The target is a bacterial toxin, or possibly one domain of it: MRNKRIEFNTEKNDWLKKERGISFEEVIRAIESEAGLLDDVQHSLHKHQHVFVINMRGYAYNVPYVEDEEKIFLKTAYPSRKAKKIYKLK

The starting binder is a nanobody, numbered sequentially along its chain, as is the target: QVQLQESGGGLVQAGGSLRLSCAASGTNLRNKIVGWYRQAPGKERELVAGIRGSGRTNYADSVKSRFTISRDNAKNTVYLQMNSLKPEDTAVYYCAAGHVLRLDPEYWGQGTQVTVSS

Folding the sequences together gives this model.
């Protein structure tokens, strides 16, 4: 079973840990799980980017990313009340 | 359990068109990578077209501009519109689906025969 590499900026990960109490490691675990990955959509503002929508601990998060044939690069992660309503998280 | 069911195959004259459908149960295709593969007698199975949850598509060079893959999330169904068909497009066409992080499909349909006569 072969998976794409997942990469991210380590300084951004440190910022997420400090400012939002989340990490890309946790984001990756949610993406990998059937229950955690809610959707994979085109970015509404940056049409060349894409967004994973994930469930972490009952919250919905948007995870903007870019990808090529071998890897996925996670740009950031932020909570979304809109996504929580759309995907019916309580 | 996940099931993928292809339909829409058949016999068509060269230059004609067909639309294949892949309906899924037991999984939600909106967040999966879905692909159409084909296998002609004596040849290896090859990717024809793929679509990601994001809507991004890719095509084999041999079918580019003639085939279009699309998805209807409300029907949990992926389509392959095949135009300007050629005898070399004759094959069994398979729908396959997998997780967005996987390089290879996890689930396969049973296949539908497409035959293009000259």
């Amino acid at each position: 079973m072969r998976n794409k590499r997942i990469e991210f900026n380590t300084e951004k990960n440190d910022w997420l840990k400090k400012e939002r109490g989340i990490s890309f490691e946790e984001v990756i675990r949610a993406i990998e799980s059937e229950a955690g990955l809610l959707d994979d959509v085109q970015h509404s503002l940056h049409k060349h980017q894409h967004v994973f929508v994930i469930n972490m601990r009952g919250y919905a998060y948007n995870v903007p990313y870019v990808e090529d044939e071998e890897k996925i690069f996670l740009k950031t992660a932020y909570p979304s009340r809109k996504a929580k309503k759309i995907y019916k998280l309580k | 359990q996940v099931q993928l069911q292809e339909s829409g195959g058949g016999l068509v004259q060269a230059g004609g068109s067909l639309r294949l459908s892949c309906a899924a149960s037991g999984t939600n295709l909106r967040n999966k990578i879905v692909g159409w593969y084909r296998q002609a007698p004596g040849k290896e199975r090859e990717l024809v077209a793929g679509i990601r949850g994001s809507g991004r598509t890719n095509y084999a060079d041999s079918v580019k501009s003639r085939f279009t893959i699309s998805r209807d999330n409300a029907k949990n169904t992926v389509y392959l519109q095949m135009n300007s068909l050629k005898p070399e497009d004759t094959a069994v066409y398979y729908c396959a689906a997998g997780h967005v992080l996987r390089l290879d499909p996890e689930y396969w349909g049973q296949g539908t025969q497409v035959t293009v006569s000259s």

Nothing here was measured in a lab: the structures and the effects on binding are all computational predictions.

## Mutant 1: R52->M

What happens when R52, in the binder's CDR2, becomes methionine?

Prediction: The calculation strongly disfavors it. The arginine forms a salt bridge with target E67, despite sitting near the like-charged target K4. With methionine, the complex can no longer be modelled reliably, which suggests that the charge pairing helps position the binder. The starting design remains the incumbent, the best so far.

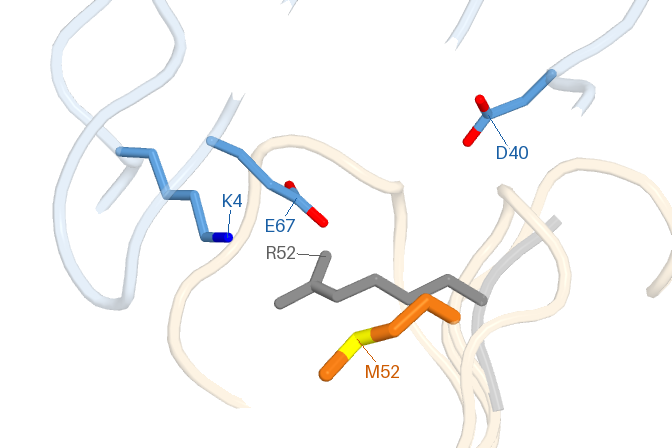
R52->M beside target K4, D40 and E67, with the old side chain gray, the new one orange and target residues blue. Here and below, any dashes link polar atoms that lie close in one sampled model; the description keeps to bonds found in a majority of the models.

## Mutant 2: N31->T

How does threonine fare in place of N31 in CDR1?

Prediction: It is predicted to improve binding. The asparagine rests against target L37 and D39 and hydrogen bonds to the L37 backbone. Threonine gives up that bond but still touches both residues. Its compact, partly nonpolar side chain may suit the neighboring leucine better. This mutant becomes the incumbent.

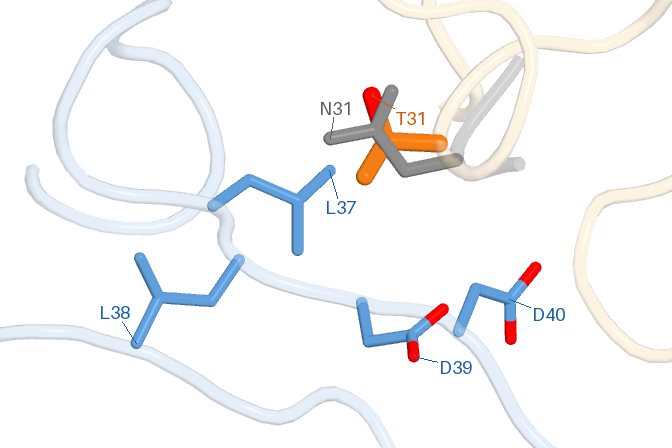
N31->T with target L37, L38, D39 and D40.

## Mutant 3: R52->N

What about asparagine at binder position 52?

Prediction: This mutant ranks lower than the incumbent. The salt bridge to target E67 disappears, and asparagine only grazes target H50 and E67. A short, neutral side chain apparently cannot replace arginine's reach and charge, so R52 stays.

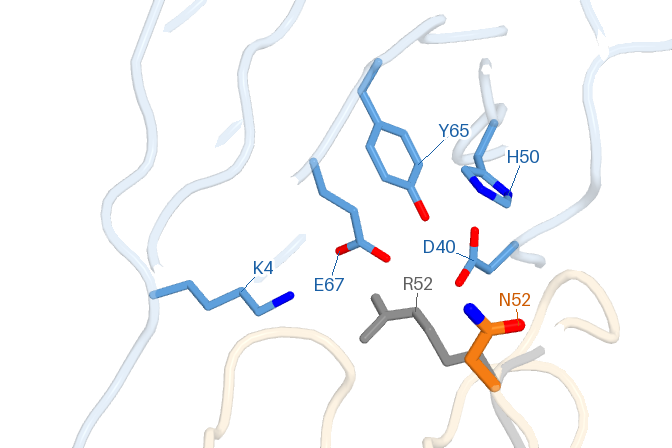
R52->N with target K4, D40, H50, Y65 and E67.

## Mutant 4: L101->Y

In CDR3, how does tyrosine compare with L101?

Prediction: Tyrosine is favored by the calculation. Leucine nestles against target I6, I31 and E32. Tyrosine lies against N3 and E32 instead, keeping the backbone hydrogen bond to target K4, while binder H99 loses its hold on target I31. The contacts do not fully explain the gain, though a ring with a polar tip may suit these polar neighbors. The incumbent now carries N31->T + L101->Y.

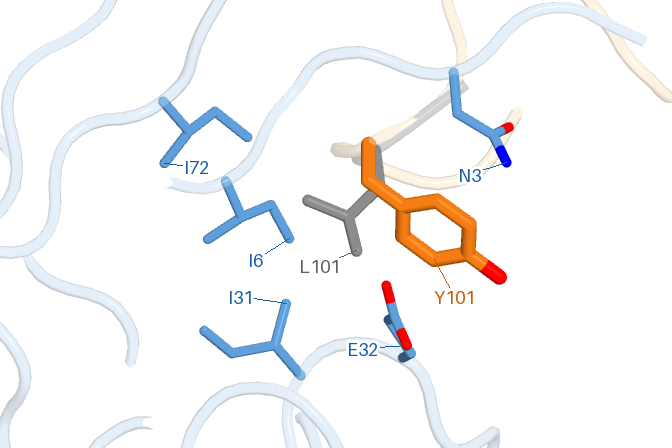
L101->Y with target N3, I6, I31, E32 and I72.

## Mutant 5: D104->Y

What does tyrosine do in place of D104 in CDR3?

Prediction: The substitution is predicted to impair binding. The aspartate's salt bridge with target R2 gives way to simple contact, and binder V100 loses touch with target L37. Aromatic rings can pair well with arginine, but here the negative charge seems to be worth more. D104 is kept.

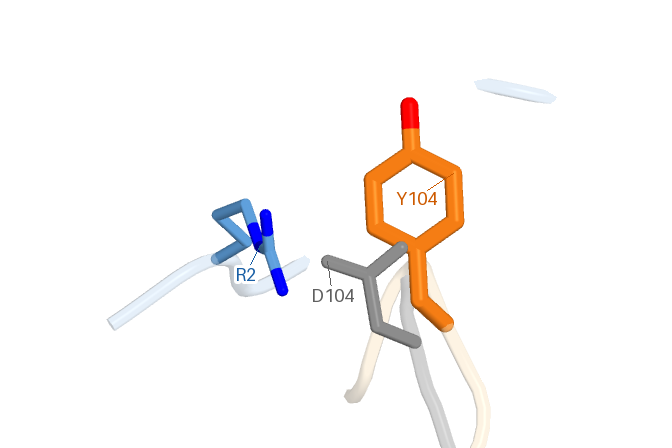
D104->Y with target R2.

## Mutant 6: D104->F

And phenylalanine at the same position?

Prediction: It also ranks lower. This ring likewise leans on target R2 without forming a salt bridge. Since rings with and without a hydroxyl both fall short, the missing charge is the likely common cause.

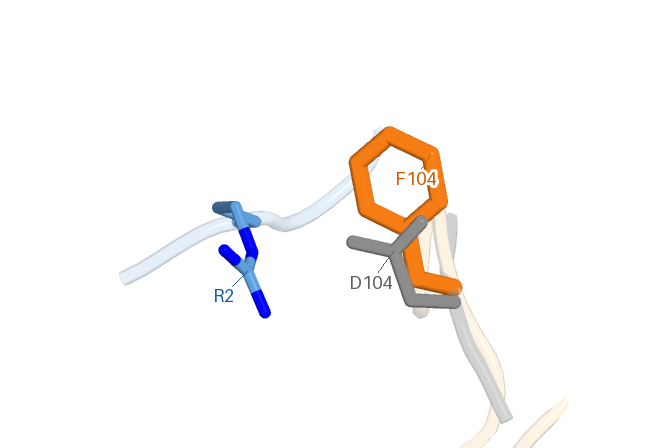
D104->F with target R2.

## Mutant 7: L103->G

What follows when L103 in CDR3 is reduced to glycine?

Prediction: The mutant ranks far below the incumbent. Leucine lies along target R2, N3 and K4, with its backbone hydrogen bonded to that of R2. Glycine keeps this bond and adds one to N3, but has no side chain to cover the segment.

Other contacts shuffle: binder Y101, for example, leaves target N3, touches I6 and hydrogen bonds to E32, while binder R102 leaves target M1. The gains apparently cannot make up for the missing leucine, and glycine may also loosen the loop.

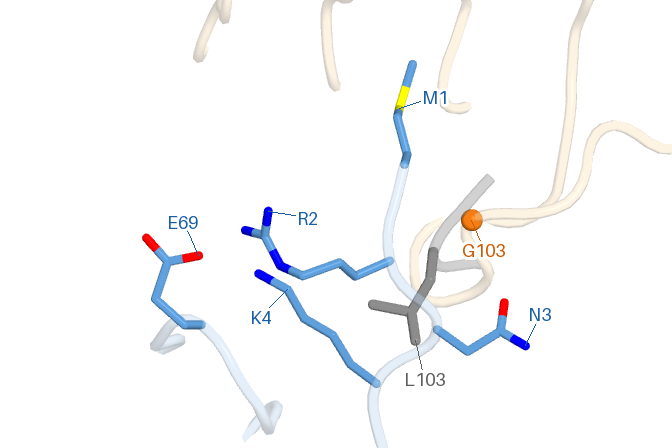
L103->G with target M1, R2, N3, K4 and E69.

## Mutant 8: G53->M

What is the effect of methionine at G53 in CDR2?

Prediction: The calculation disfavors it. Glycine only brushes target D40, whereas methionine reaches L37, D39 and D40. However, binder T31 loses contact with L37 and D39, and binder R30 trades its contact with D39 for a hydrogen bond to the target L38 backbone. Methionine seems to crowd CDR1 off a surface it already covers, so G53 stays.

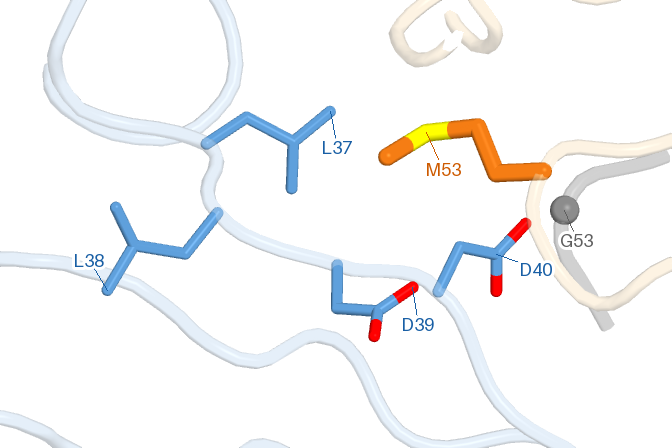
G53->M with target L37, L38, D39 and D40.

## Mutant 9: L103->N

How does asparagine, similar in size but polar, compare with binder L103?

Prediction: It is predicted to impair binding severely. Asparagine keeps the backbone pairing with target R2 and adds a hydrogen bond there, but no longer covers N3 and K4. Binder D104 also loses its salt bridge to R2, and V100 slips off target L37. As with glycine, extra hydrogen bonding appears a poor trade for leucine's nonpolar surface.

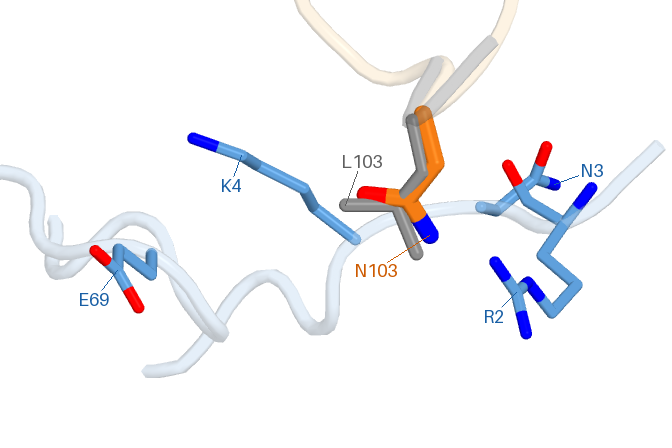
L103->N with target R2, N3, K4 and E69.

## Mutant 10: R30->K

Does it matter whether CDR1 has arginine or lysine at position 30?

Prediction: The ranking is essentially unchanged. In the incumbent, R30 lies against target D39 and forms a salt bridge with it. Lysine keeps the contact and the positive charge but not the bridge, suggesting that this particular pairing is dispensable. With no gain, R30 stays.

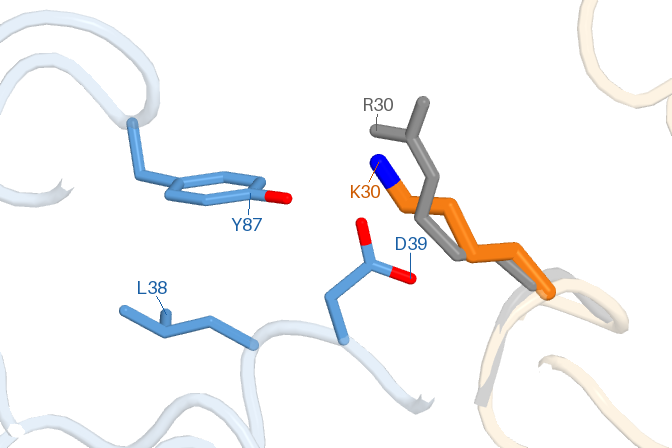
R30->K with target L38, D39 and Y87.

## Mutant 11: V100->I

What does one more carbon do at V100 in CDR3?

Prediction: Isoleucine ranks lower. Valine touches target L37 and F52, a hydrophobic patch. Isoleucine holds only F52, and binder R30 loses its close fit against target D39. The larger side chain may shift the binder instead of filling space, and valine is retained.

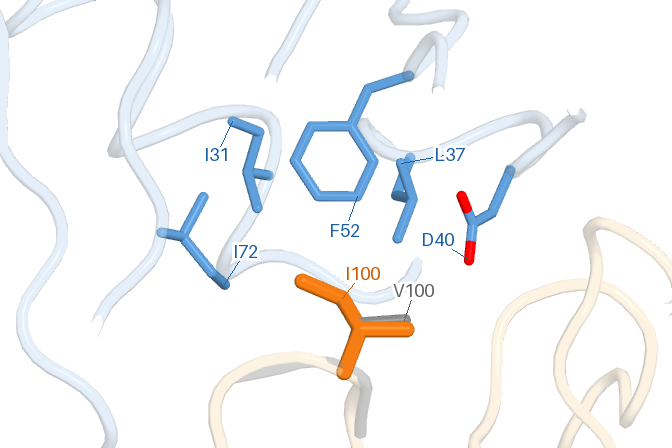
V100->I with target I31, L37, D40, F52 and I72.

## Mutant 12: E106->Y

How does tyrosine fare at E106, late in CDR3?

Prediction: It is heavily disfavored by the calculation. Glutamate and tyrosine both touch target M1, so the contacts do not explain the drop. The negative charge might complement the target's basic N-terminal segment or help shape CDR3, but that is conjecture. E106 stays.

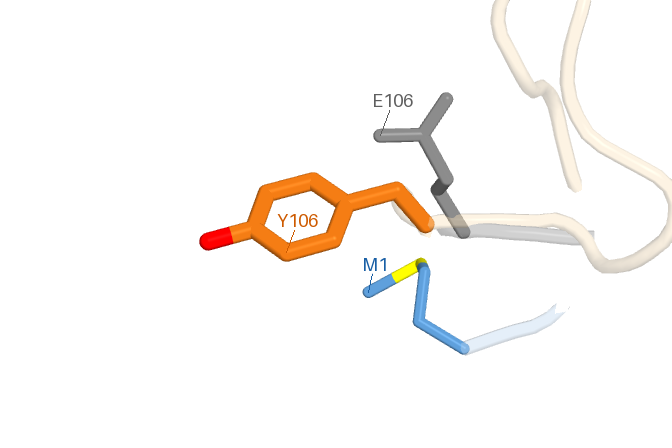
E106->Y with target M1.

## Mutant 13: G53->D

What if binder G53 becomes aspartate?

Prediction: This mutant ranks much lower, and no reliable bound arrangement emerges. Glycine sits right beside target D40, so aspartate would probably bring like charges together. Taken with the methionine result, this suggests little room for a side chain, with a negative charge compounding the problem.

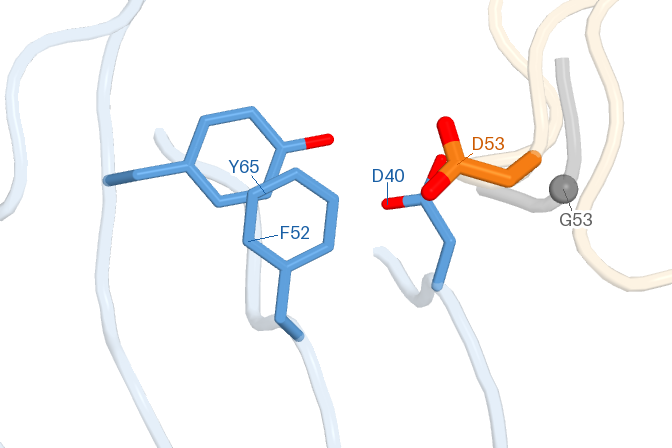
G53->D laid onto the earlier design's pose, with target D40, F52 and Y65.

## Mutant 14: R52->L

How does leucine compare with arginine at binder position 52?

Prediction: The calculation disfavors it by a wide margin. In the current incumbent, R52 forms salt bridges with target D40 and E67. With leucine, the binder's placement becomes too uncertain to read contacts from. Every replacement tried here removes the positive charge and ranks lower, the hydrophobic ones most sharply, so this acidic site appears to want a cation.

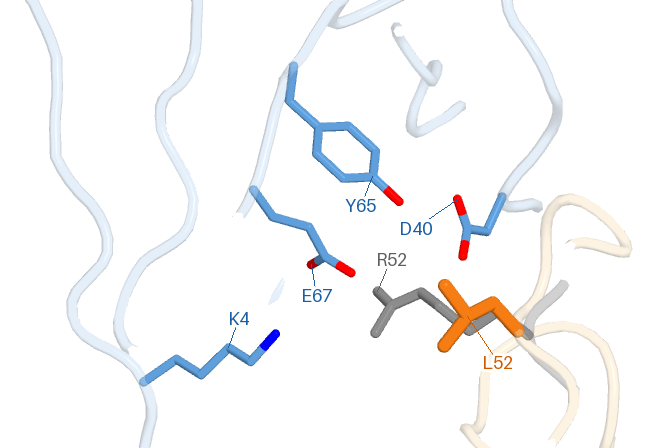
R52->L laid onto the earlier design's pose, with target K4, D40, Y65 and E67.

## Mutant 15: R102->T

What happens when R102 in CDR3 becomes threonine?

Prediction: Binding is predicted to weaken. Arginine stretches alongside target M1 and hydrogen bonds to N3, while threonine makes only glancing contact with R2 and N3. It is probably too short to do the same work, and R102 is kept.

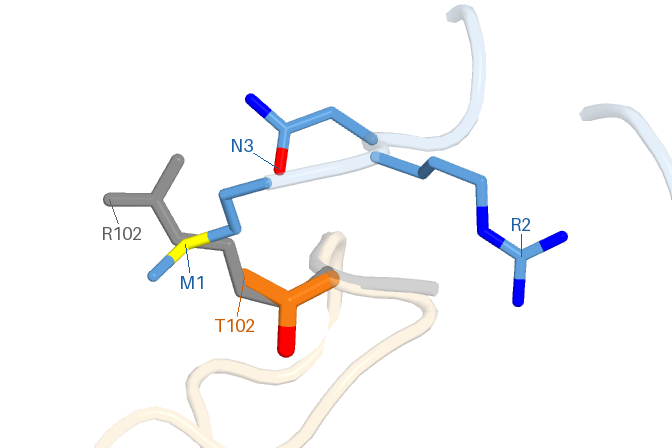
R102->T with target M1, R2 and N3.

## Mutant 16: L103->F

What about phenylalanine at binder position 103?

Prediction: It ranks lower than the incumbent, though the penalty is smaller than for glycine or asparagine. The ring preserves leucine's contacts with target R2, N3 and K4, and the backbone bond survives, but binder V100 loses target L37. Nonpolar bulk seems important here, with leucine's shape fitting best among those tried.

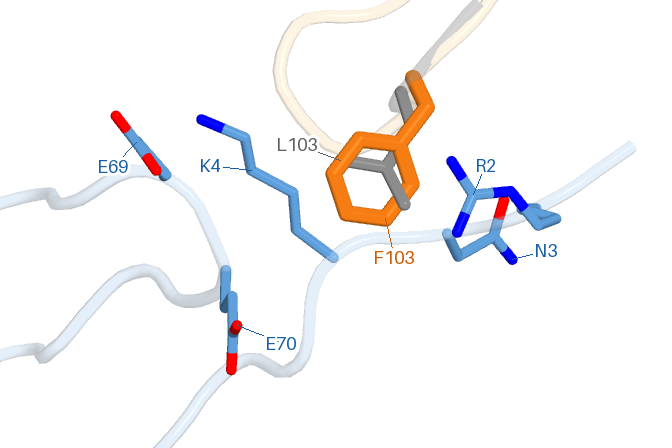
L103->F with target R2, N3, K4, E69 and E70.

## Mutant 17: G55->T

What does threonine do in place of G55 in CDR2?

Prediction: It is predicted to improve binding greatly. Glycine has no consistent contact with the target, and threonine itself only skims target Q42. The larger changes are next door: binder S54 gains a hydrogen bond to the Q42 backbone, and binder R56 gains a salt bridge with target D40 and a hydrogen bond to Y65. Binder T31 does lose contact with target D39.

Threonine restricts the backbone more than glycine, so it may settle CDR2 into a shape that presents its neighbors well. This mutant becomes the incumbent.

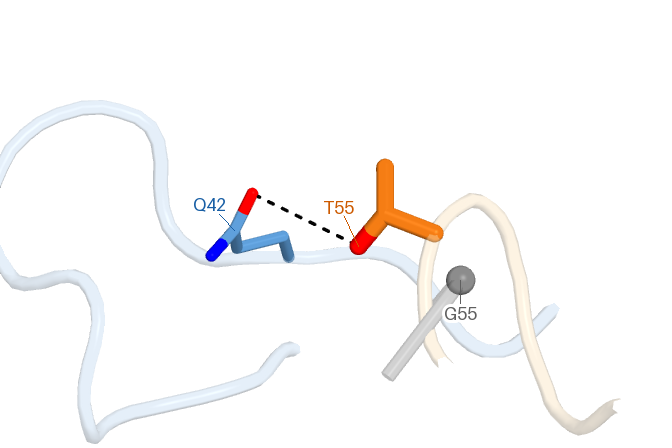
G55->T with target Q42.

## What the target wants

The best design overall carries N31->T + G55->T + L101->Y. It ranks far above the start, and its interface is modelled with confidence.

Its sequence is: QVQLQESGGGLVQAGGSLRLSCAASGTNLRTKIVGWYRQAPGKERELVAGIRGSTRTNYADSVKSRFTISRDNAKNTVYLQMNSLKPEDTAVYYCAAGHVYRLDPEYWGQGTQVTVSS

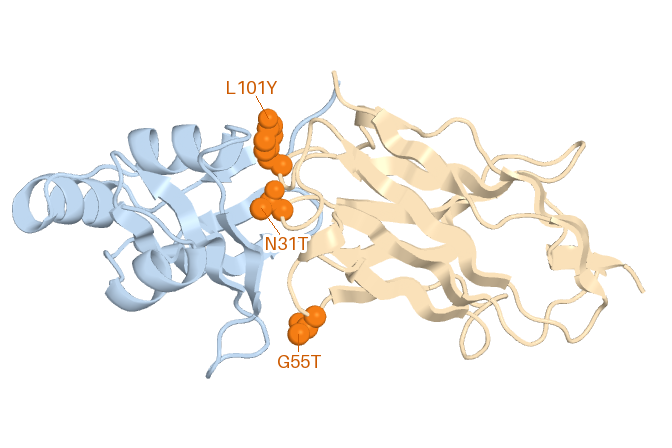
The final complex, with the target pale blue, the binder pale orange and the side chains that differ from the start as orange spheres.

In CDR2, the predictions favor long, positive side chains facing target D40 and E67. Binder R52 is the clearest case, and R56 joins it in the final model, while S54 pairs its backbone with that of target D40. Glycine is preferred at binder position 53 and threonine at 55.

In CDR3, binder Y101 and L103 form backbone hydrogen bonds with the target's N-terminal segment. The calculation favors tyrosine at 101, a long polar side chain at 102, leucine at 103 and a negative charge at 104 opposite target R2. It also prefers valine at 100, against target L37 and F52, and glutamate at 106 for reasons that remain unclear.

In CDR1, the predictions favor threonine at 31 beside target L37 and accept either arginine or lysine at 30. Binder T27, N28 and K32, together with H99 from CDR3, engage target E34 in the final model, but none was varied.

The substitutions to avoid, by these predictions, are those that remove the charge at binder 52, 104 or 106, add bulk at 53 or 100, shorten 102, or strip the nonpolar side chain from 103.